# Exploring antibody swaps against a DUF3791 protein

The target is a small DUF3791 domain-containing protein from Bacillota, and its sequence here may represent just one domain. The site of interest is almost entirely helical.

Target sequence: MSQTLQFKVFCIEQYKNKHNMTGAETMKRFKEYGVFNYLGSFFDVLHSTGAKYIVEDIDMFIAARQ

The binder is an antibody Fv, made of heavy chain (HC) and light chain (LC) variable domains.

Starting design: VH: QVQLQESGPGLVKPSETLSLTCTVSGGSISISIYIWGWIRQPPGKGLEWIGSIDHSGSTYYNPSLKSRVTISVDTSKNQFSLKMNSMTAADTAVYYCARLYDLGPGKKGGPESLLVRYWGQGTLVTVSS VL: QSALTQPPSVSGAPGQRVAISCTGSSALMRGSIGVHWYQQLPRTAPKLLIYGNKYRFSGVPDRFSGSQSGTSASLVITGLQPEDEADYFCQSTDSNTNRLVFGTGTKVTVL

This is the structural model for those sequences.
């Protein structure tokens, strides 16, 4: 499993726990709003930010695209 | 956890140059997504954005201050700096360094929307003879 | 140049509701993301409260809410508490210049 894929899985776990969602619901939401491409494109930056900060960043990213 | 700390003189004489430095801890200043900024607040008044610098070295300045402001980055010290020439009493303020967040990185077709994610503690700069 | 106008002050008793308006030009208010709000307690740095008109930042109580209609955004505090006594600033971005524009500020007084 690549480092980028491991990071995306980590983000799914952290996001779903904050929002009381299933993994499937989270994957659908990430796909809908382009979160996977965002995490991949900025992997070098984002994977160093820590768990609670990355979920806040994803929340802001999605909010901007609703 | 990112922390920002301003350092520099608290007293500046009229017509002289203010020089402030922001030391960043808990994160690298060279990160490509982050934008670094300076904001000031005269005592008892509102907030005024001074300017910002991104990872590529591109600067954006408040048009009312642009002629006398320079913002720069020193990646080896994990710091960014503000220089403001020709200080007057009207420039007396608390100066904040800040890390900005762009809500629209990678957003297709949308305008850039910046917010202030982290604020420094602030440092009072008084301009007086 | 562009400005975000807020009332200078609002007040309310503990438990009451107060609202703070933030009005600006179409260029400032029609951004894809909206208006952000900051709380500044006495003698402290501001901190992020609401982003994108209505999203509460982490740790912000749900008695704080925000909205936007037309060229006006609003911050509402319900169940007003003594610790809510602070200055509140709205903020947007001029999309043409990447310039941050802060509102004039509103002092909330708890009676």
């Amino acid at each position: 499993m690549s480092q980028t894929l491991q990071f995306k899985v980590f983000c799914i776990e952290q996001y779903k726990n904050k929002h009381n969602m299933t993994g499937a619901e989270t994957m659908k939401r990430f796909k809908e709003y382009g979160v996977f491409n965002y995490l991949g494109s900025f992997f070098d930056v984002l994977h160093s930010t820590g768990a609670k900060y990355i979920v806040e960043d994803i929340d802001m990213f999605i909010a901007a695209r609703q | 956890q990112v922390q920002l700390q301003e350092s520099g003189p608290g007293l500046v004489k009229p017509s002289e140059t203010l020089s402030l430095t922001c030391t960043v801890s808990g994160g690298s200043i060279s990160i490509s997504i982050y934008i670094w900024g300076w904001i000031r607040q005269p005592p008892g008044k509102g907030l005024e954005w001074i300017g910002s610098i991104d990872h590529s070295g591109s600067t954006y300045y408040n048009p009312s201050l642009k002629s006398r402001v320079t913002i720069s980055v020193d990646t080896s010290k994990n710091q960014f700096s503000l220089k403001m020439n020709s200080m007057t009493a009207a420039d007396t303020a608390v100066y904040y360094c800040a890390r900005l967040y762009d809500l629209g990185p990678g957003k297709k077709g949308g305008p850039e929307s910046l917010l202030v994610r982290y604020w420094g503690q602030g440092t009072l700069v008084t301009v007086s003879s | 140049q562009s400005a975000l106008t807020q009332p200078p002050s609002v007040s309310g008793a503990p438990g009451q509701r107060v609202a703070i308006s933030c009005t600006g030009s179409s260029a400032l208010m029609r951004g894809s993301i909206g208006v952000h709000w900051y709380q500044q307690l006495p003698r402290t740095a501001p901190k992020l409260l609401i982003y994108g008109n209505k999203y509460r930042f982490s740790g912000v109580p749900d008695r704080f809410s925000g909205s936007q209609s037309g060229t006006s955004a609003s911050l509402v505090i319900t169940g007003l508490q003594p610790e809510d006594e602070a200055d509140y600033f709205c903020q947007s971005t001029d999309s043409n210049t990447n310039r941050l524009v802060f509102g004039t500020g509103t002092k909330v007084t708890v009676l």

Residues are numbered sequentially along each chain, not by an antibody scheme. Every structure and binding verdict here is a prediction from a modeled interface, not a measurement. Each mutant is built from, and compared with, the working design, meaning the best so far.

## HC I33D, HC Y101H and LC Y55F

The starting design has no reliable pose, so its contacts are unknown. Do HC I33D in CDR-H1, HC Y101H in CDR-H3 and LC Y55F in CDR-L2 leave the target bound more firmly?

No, less firmly, the prediction says. The mutant cannot be placed reliably either, so no contacts explain the drop.

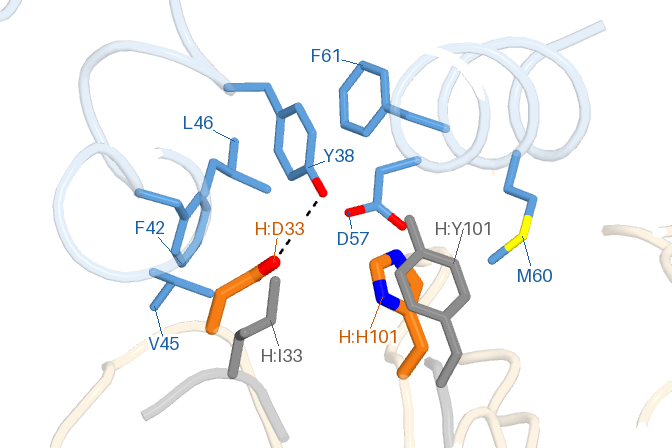
HC Y101H and I33D near target Y38, F42 and M60, with old side chains gray, new ones orange and target residues blue. These views use one predicted model apiece and draw its polar contacts as dashes; the description keeps to bonds found in a majority of the models.

## HC I31L and S32F

In CDR-H1, HC I31L reshapes a hydrophobic side chain and HC S32F adds an aromatic ring. Are they a help, a hindrance or neither?

Neither, really: predicted binding is about the same. The pose remains uncertain, and the starting design stays.

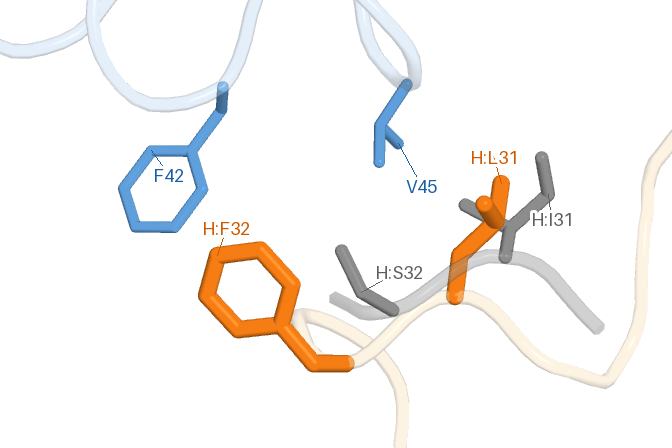
HC I31L and S32F with target F42 and V45.

## HC I33Y and R117K

HC I33Y puts a tyrosine in CDR-H1, while HC R117K trades one positive side chain for another in CDR-H3. Is this a neutral change for binding?

Yes, it is predicted to be neutral. There is still no dependable interface to inspect, and the pair is set aside.

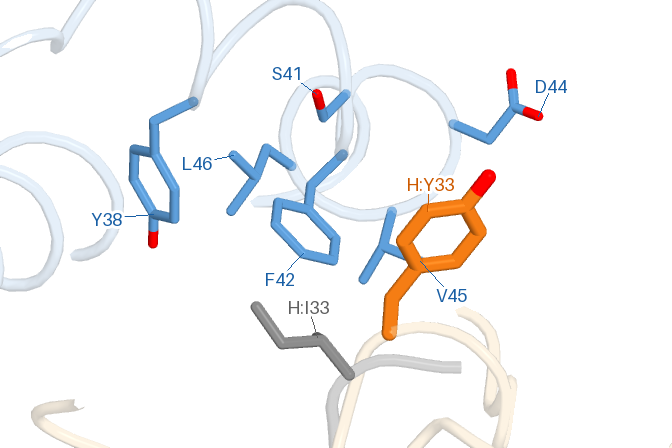
HC I33Y with target Y38, F42, V45 and L46.

## HC I33W and L103W

HC I33W and L103W replace aliphatic side chains in CDR-H1 and CDR-H3 with bulky tryptophans. Do they give better affinity than the working design has?

No, predicted affinity is poorer, and neither swap is kept. Extra bulk alone seems insufficient, though without a trustworthy pose the cause is unknown.

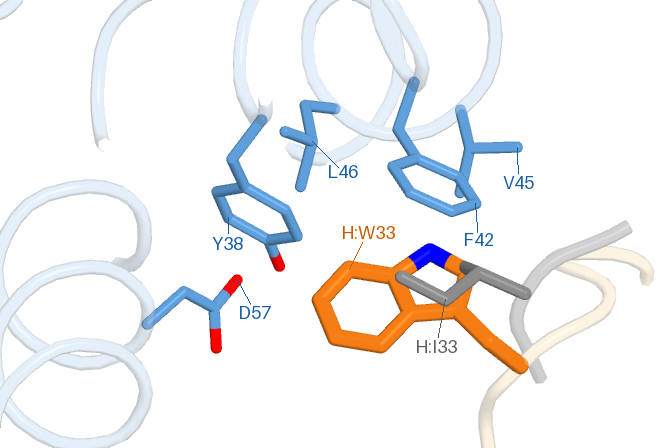
HC I33W with target Y38, F42, V45 and D57.

## HC I33Y, HC P105I and LC F57L

This mutant combines HC I33Y with HC P105I, which removes a CDR-H3 proline, and LC F57L in CDR-L2. Is binding preserved?

Preserved and improved, by prediction, so this becomes the working design. A credible pose now appears. HC Y33 rests against target F42 and V45, while HC I105 meets target Y38 and F42 and makes a backbone hydrogen bond to target R65. LC L57 only grazes target E56 and M60.

Tyrosine and isoleucine plausibly suit this hydrophobic patch, and losing proline may free the loop to reach it. HC I33Y gave no gain alongside HC R117K, so its partners probably matter.

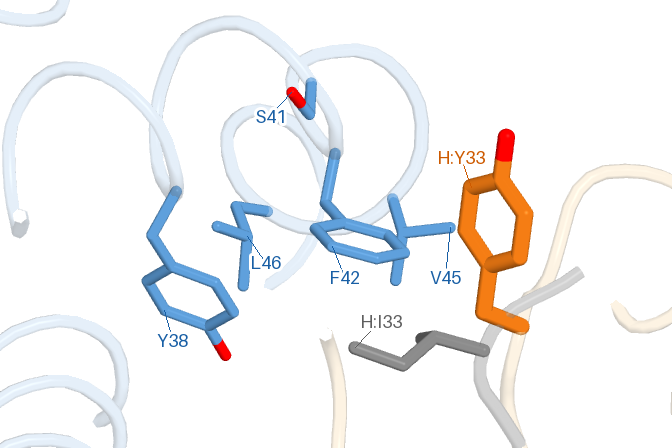
HC I33Y with target Y38, S41, F42 and V45.

## HC I105Q and G106L

HC I105 lies against target Y38 and F42, and HC G106 just brushes target R65. Do HC I105Q and G106L hold the target more firmly?

No, the modeled hold is weaker, and the mutant is dropped. Its pose becomes uncertain. Polar glutamine may be a poor partner for the aromatic patch, but the two swaps cannot be separated here.

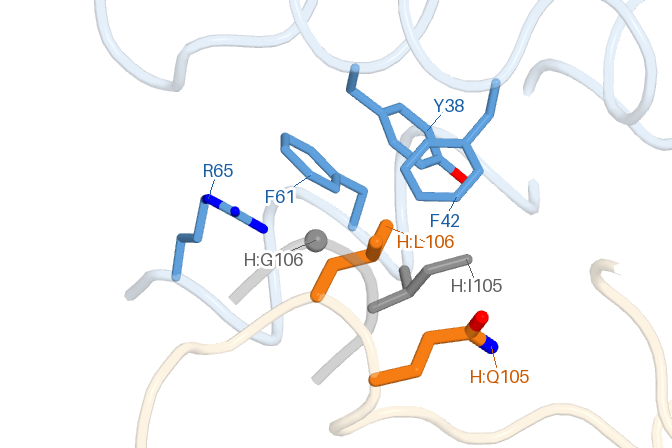
HC G106L and I105Q with target Y38, F42, F61 and R65.

## HC H55G and Y101H

HC H55 in CDR-H2 has no consistent target contact, while HC Y101 hydrogen bonds to target Y38 and leans on target M60. What is the verdict on HC H55G and Y101H: help, hindrance or neither?

A predicted help, and both carry forward. HC G55 also lacks consistent contact, and HC H101 keeps target M60 but loses the hydrogen bond. HC L103 gives up target A64, and HC R117 gives up target M60. These losses do not explain the gain.

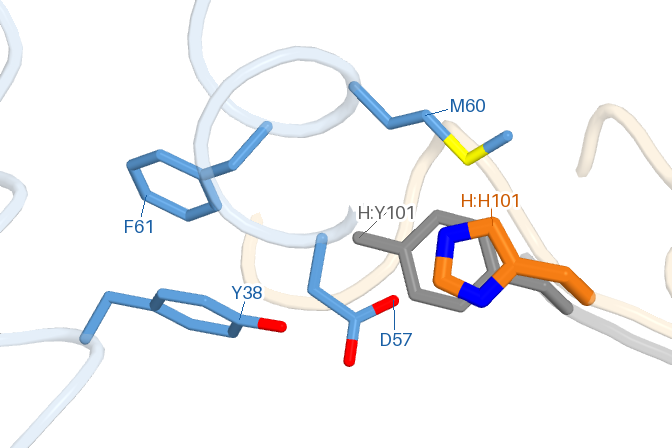
HC Y101H with target Y38, D57, M60 and F61.

## HC H101Y, HC R117H and LC S58H

HC H101 touches target M60, HC R117 forms a salt bridge with target E56, and LC S58 sits against that same glutamate. Is the combination of HC H101Y, HC R117H and LC S58H neutral?

No, it is predicted to be detrimental, so the working design stands. HC Y101 retains target M60, and LC H58 contacts target K18 instead of E56. HC H117 touches target E56 and M60, but a hydrogen bond replaces the salt bridge. Histidine is mostly uncharged at neutral pH, so lost charge pairing is a plausible cost.

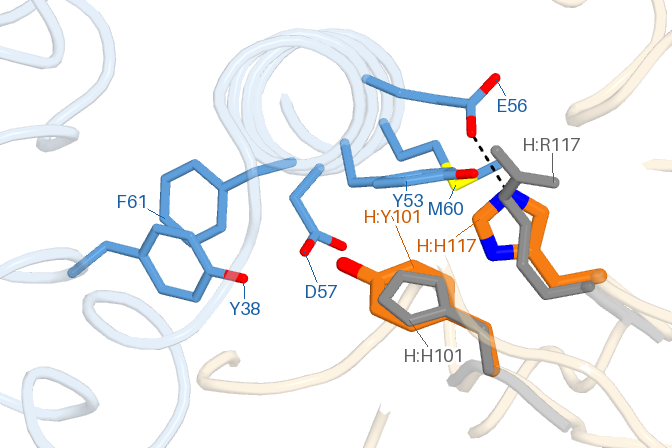
HC R117H and H101Y with target E56, D57 and M60.

## HC Y33H and LC Y55E

HC Y33 hydrogen bonds to target Y38 and covers target F42 and V45. LC Y55 rests on target A63 and hydrogen bonds to target Q66. Do HC Y33H and LC Y55E improve affinity?

No, predicted affinity is far poorer, with no reliable pose, and both tyrosines stay. Each combines a broad ring with a hydroxyl, which a smaller histidine or charged glutamate probably cannot match.

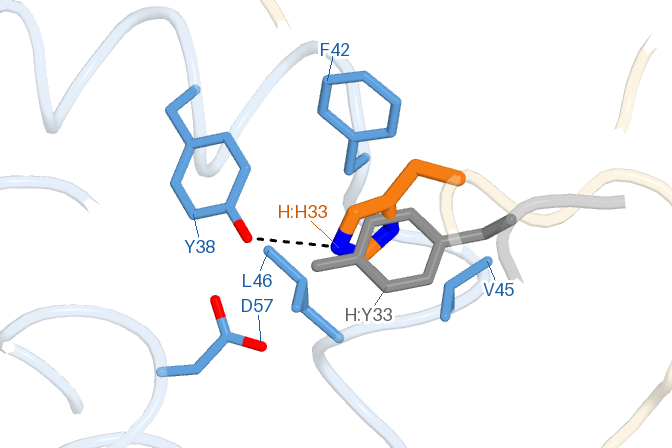
HC Y33H with target Y38, F42 and V45.

## HC I105D and LC L57M

HC I105 contacts target F42 and bonds through its backbone to target R65, while LC L57 skims target E56 and M60. Is binding preserved with HC I105D and LC L57M?

No, computed binding is reduced, and the mutant is set aside. LC M57 settles against target M60, but HC D105 only grazes target R65, and HC K107 loses its hydrogen bond to the backbone of target A64. A charge beside the aromatic patch likely unsettles the loop.

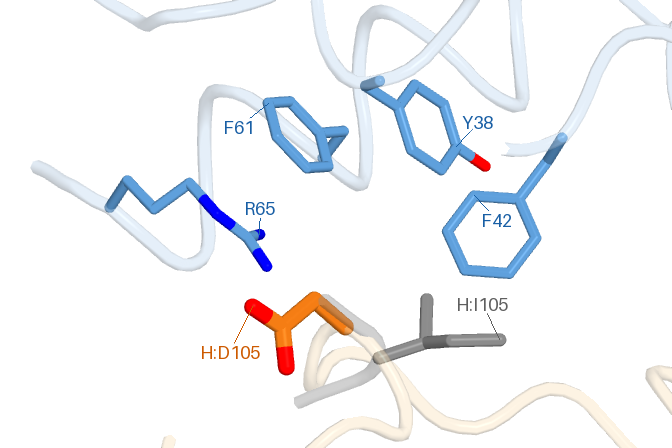
HC I105D with target Y38, F42, F61 and R65.

## HC R117K and Y118Q

At the end of CDR-H3, HC R117 pairs with target E56 and HC Y118 lies against target Y53. Do HC R117K and Y118Q leave the target more firmly bound?

Yes, more firmly in the model, making this the working design. HC K117 keeps the salt bridge and adds target M60, while HC Q118 has no lasting contact. HC Y33 gains target L46 and a hydrogen bond to target D57, HC L103 gains a backbone hydrogen bond to target R65, and LC S58 leaves target E56. Such scattered changes suggest that the whole interface shifts into a better fit.

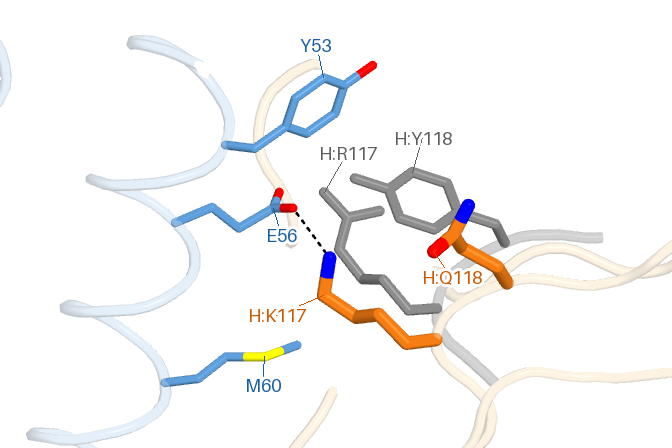
HC R117K and Y118Q with target Y53, E56 and M60.

## HC Y33D and LC L57Y

HC Y33 now nestles against target F42, V45 and L46 and bonds to target D57, while LC L57 touches target E56. Do HC Y33D and LC L57Y help, hinder or do neither?

They are a large predicted hindrance and are discarded. No dependable pose remains. Aspartate would remove hydrophobic contact and could repel target D57, though the larger LC residue may also contribute.

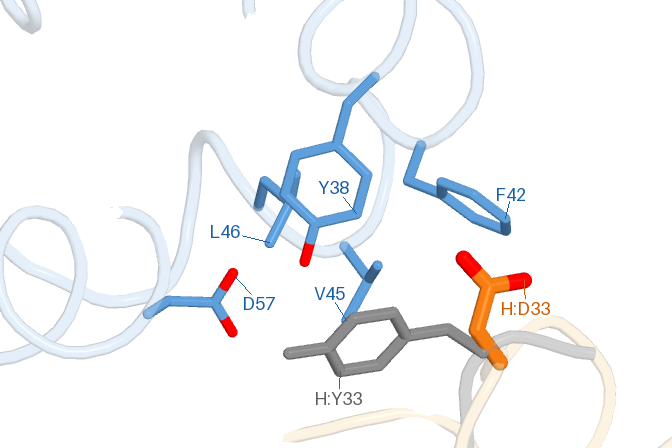
HC Y33D overlaid on the earlier pose, with target F42, V45, L46 and D57.

## HC I105R and LC Y51E

HC I105 meets target Y38 and F42, and framework residue LC Y51 lies against target M60. Are HC I105R and LC Y51E neutral for binding?

No, they are predicted to be severely detrimental, and neither is kept. The mutant cannot be placed with confidence. Both swaps put charges at hydrophobic contacts, where shedding water is probably costly.

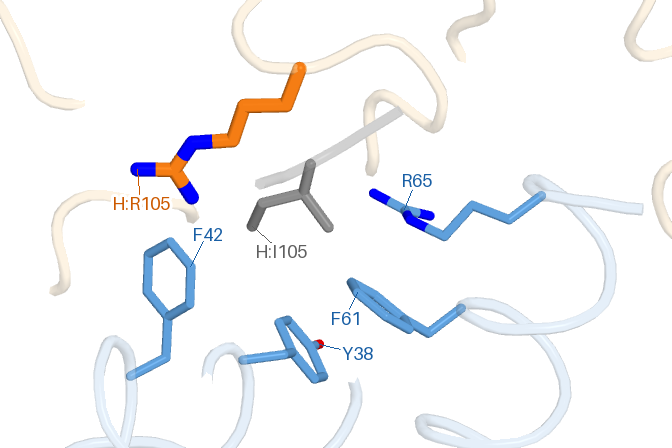
HC I105R overlaid on the earlier pose, with target Y38, F42 and R65.

## HC S32M, HC H101W and LC L57N

HC S32 brushes target F42, HC H101 lightly touches target D57 and M60, and LC L57 rests on target E56. Do HC S32M, HC H101W and LC L57N give better affinity?

No, expected affinity is far poorer, and the working design stays. Tryptophan might crowd the interface, but with three swaps and no clear pose, that is only a guess.

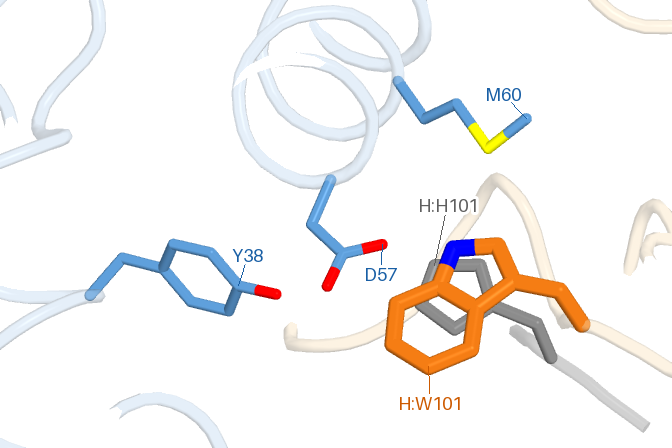
HC H101W with target Y38, D57 and M60.

## HC Y33N and L103I

HC Y33 covers target F42, V45 and L46, while HC L103 touches target M60 and makes a backbone hydrogen bond to target R65. Does binding hold up with HC Y33N and L103I?

No, predicted binding falls sharply, the pose becomes unreliable, and the pair is dropped. Asparagine is likely too small and polar to replace the ring, and isoleucine's branching near the backbone may disturb CDR-H3.

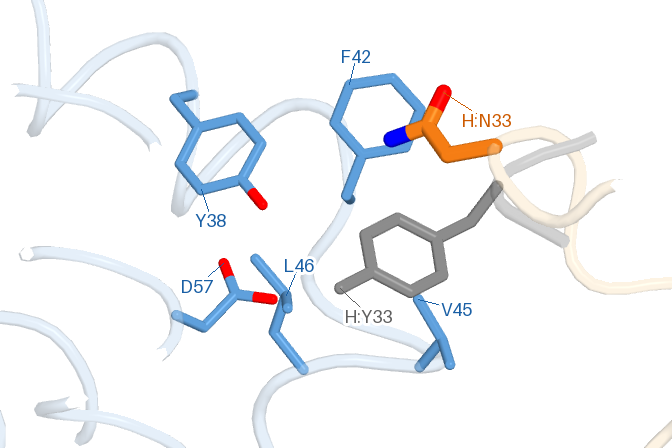
HC Y33N overlaid on the earlier pose, with target F42, V45 and L46.

## HC G104N and LC I33V

HC G104 grazes target R65, and LC I33 in CDR-L1 sits on target A64. Do HC G104N and LC I33V tighten the hold on the target?

Yes, the predicted hold is firmer, and both join the working design. HC N104 and LC V33 make the same contacts as their predecessors, which leaves the gain unexplained.

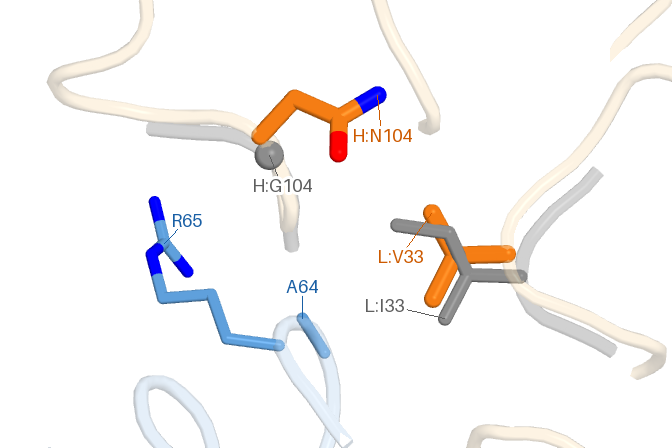
LC I33V and HC G104N with target A64 and R65.

## HC G106L and K117R

HC G106 skims target F42 and R65, while HC K117 now forms a salt bridge with target D57 and touches target M60. Are HC G106L and K117R a help, a hindrance or neither?

A help, by prediction, and both are kept. HC L106 fits against target Y38, F42 and F61, and HC R117 bridges both target E56 and D57 while retaining M60. HC K107 gains a hydrogen bond to the backbone of target A64, and LC S58 regains target E56. Meanwhile, HC H101 and L115 lose target M60, and HC L103 loses target A64.

Fuller hydrophobic coverage and broader charge pairing may both contribute. Context seems important, since HC G106L fared worse alongside HC I105Q, and the reverse swap, HC R117K, belonged to an earlier gain.

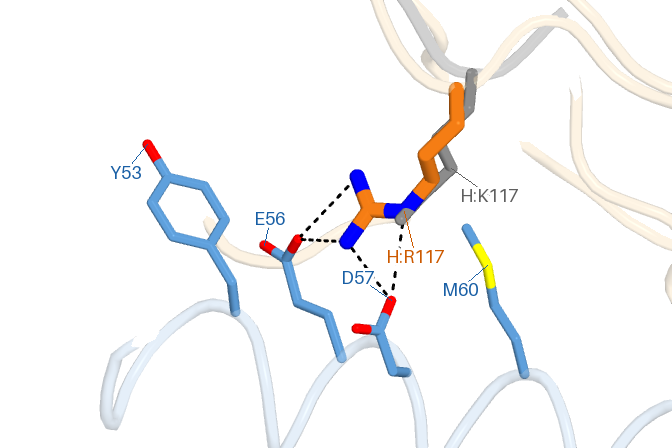
HC K117R with target Y53, E56, D57 and M60.

## The resulting design

That last mutant is the best overall, with a confidently modeled interface and far better predicted binding than the start. It carries HC I33Y, H55G, Y101H, G104N, P105I, G106L and Y118Q, plus LC I33V and F57L.

Final design: VH: QVQLQESGPGLVKPSETLSLTCTVSGGSISISYYIWGWIRQPPGKGLEWIGSIDGSGSTYYNPSLKSRVTISVDTSKNQFSLKMNSMTAADTAVYYCARLHDLNILKKGGPESLLVRQWGQGTLVTVSS VL: QSALTQPPSVSGAPGQRVAISCTGSSALMRGSVGVHWYQQLPRTAPKLLIYGNKYRLSGVPDRFSGSQSGTSASLVITGLQPEDEADYFCQSTDSNTNRLVFGTGTKVTVL

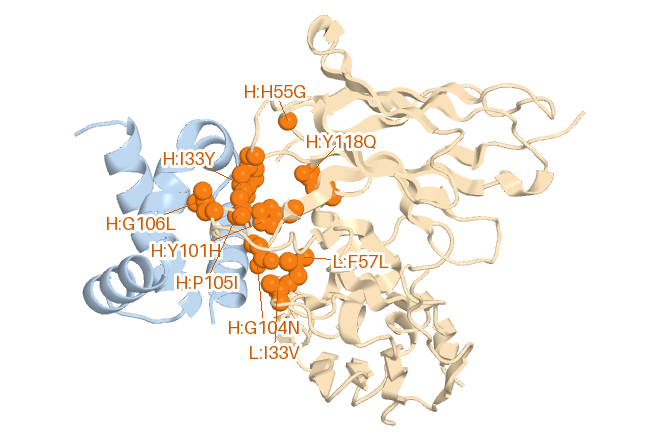
The whole final complex, with the target pale blue, the binder pale orange and side chains that differ from the start as orange spheres.

## What this target wants

Every mutant combines swaps, so preferences at single positions are inferences. The predictions favor hydrophobic cover for target Y38, F42, V45, L46 and F61, supplied by tyrosine at HC 33 and aliphatic side chains at HC 105 and 106. They also favor a positive charge at HC 117, facing target E56 and D57.

Around these anchors, HC L103 and LC Y51 offer nonpolar surfaces to target M60, and LC Y55 gives target A63 a ring to rest on and Q66 a hydrogen bond. CDR-H3 adds hydrogen bonds to target A64 and R65.

The predictions disfavor mutants with aspartate, asparagine or histidine at HC 33, polar or charged residues at HC 105, histidine at HC 117, or glutamate replacing either of those LC tyrosines. Mutants with tryptophan at HC 33, 101 or 103 also fare worse, suggesting that fit matters more than bulk.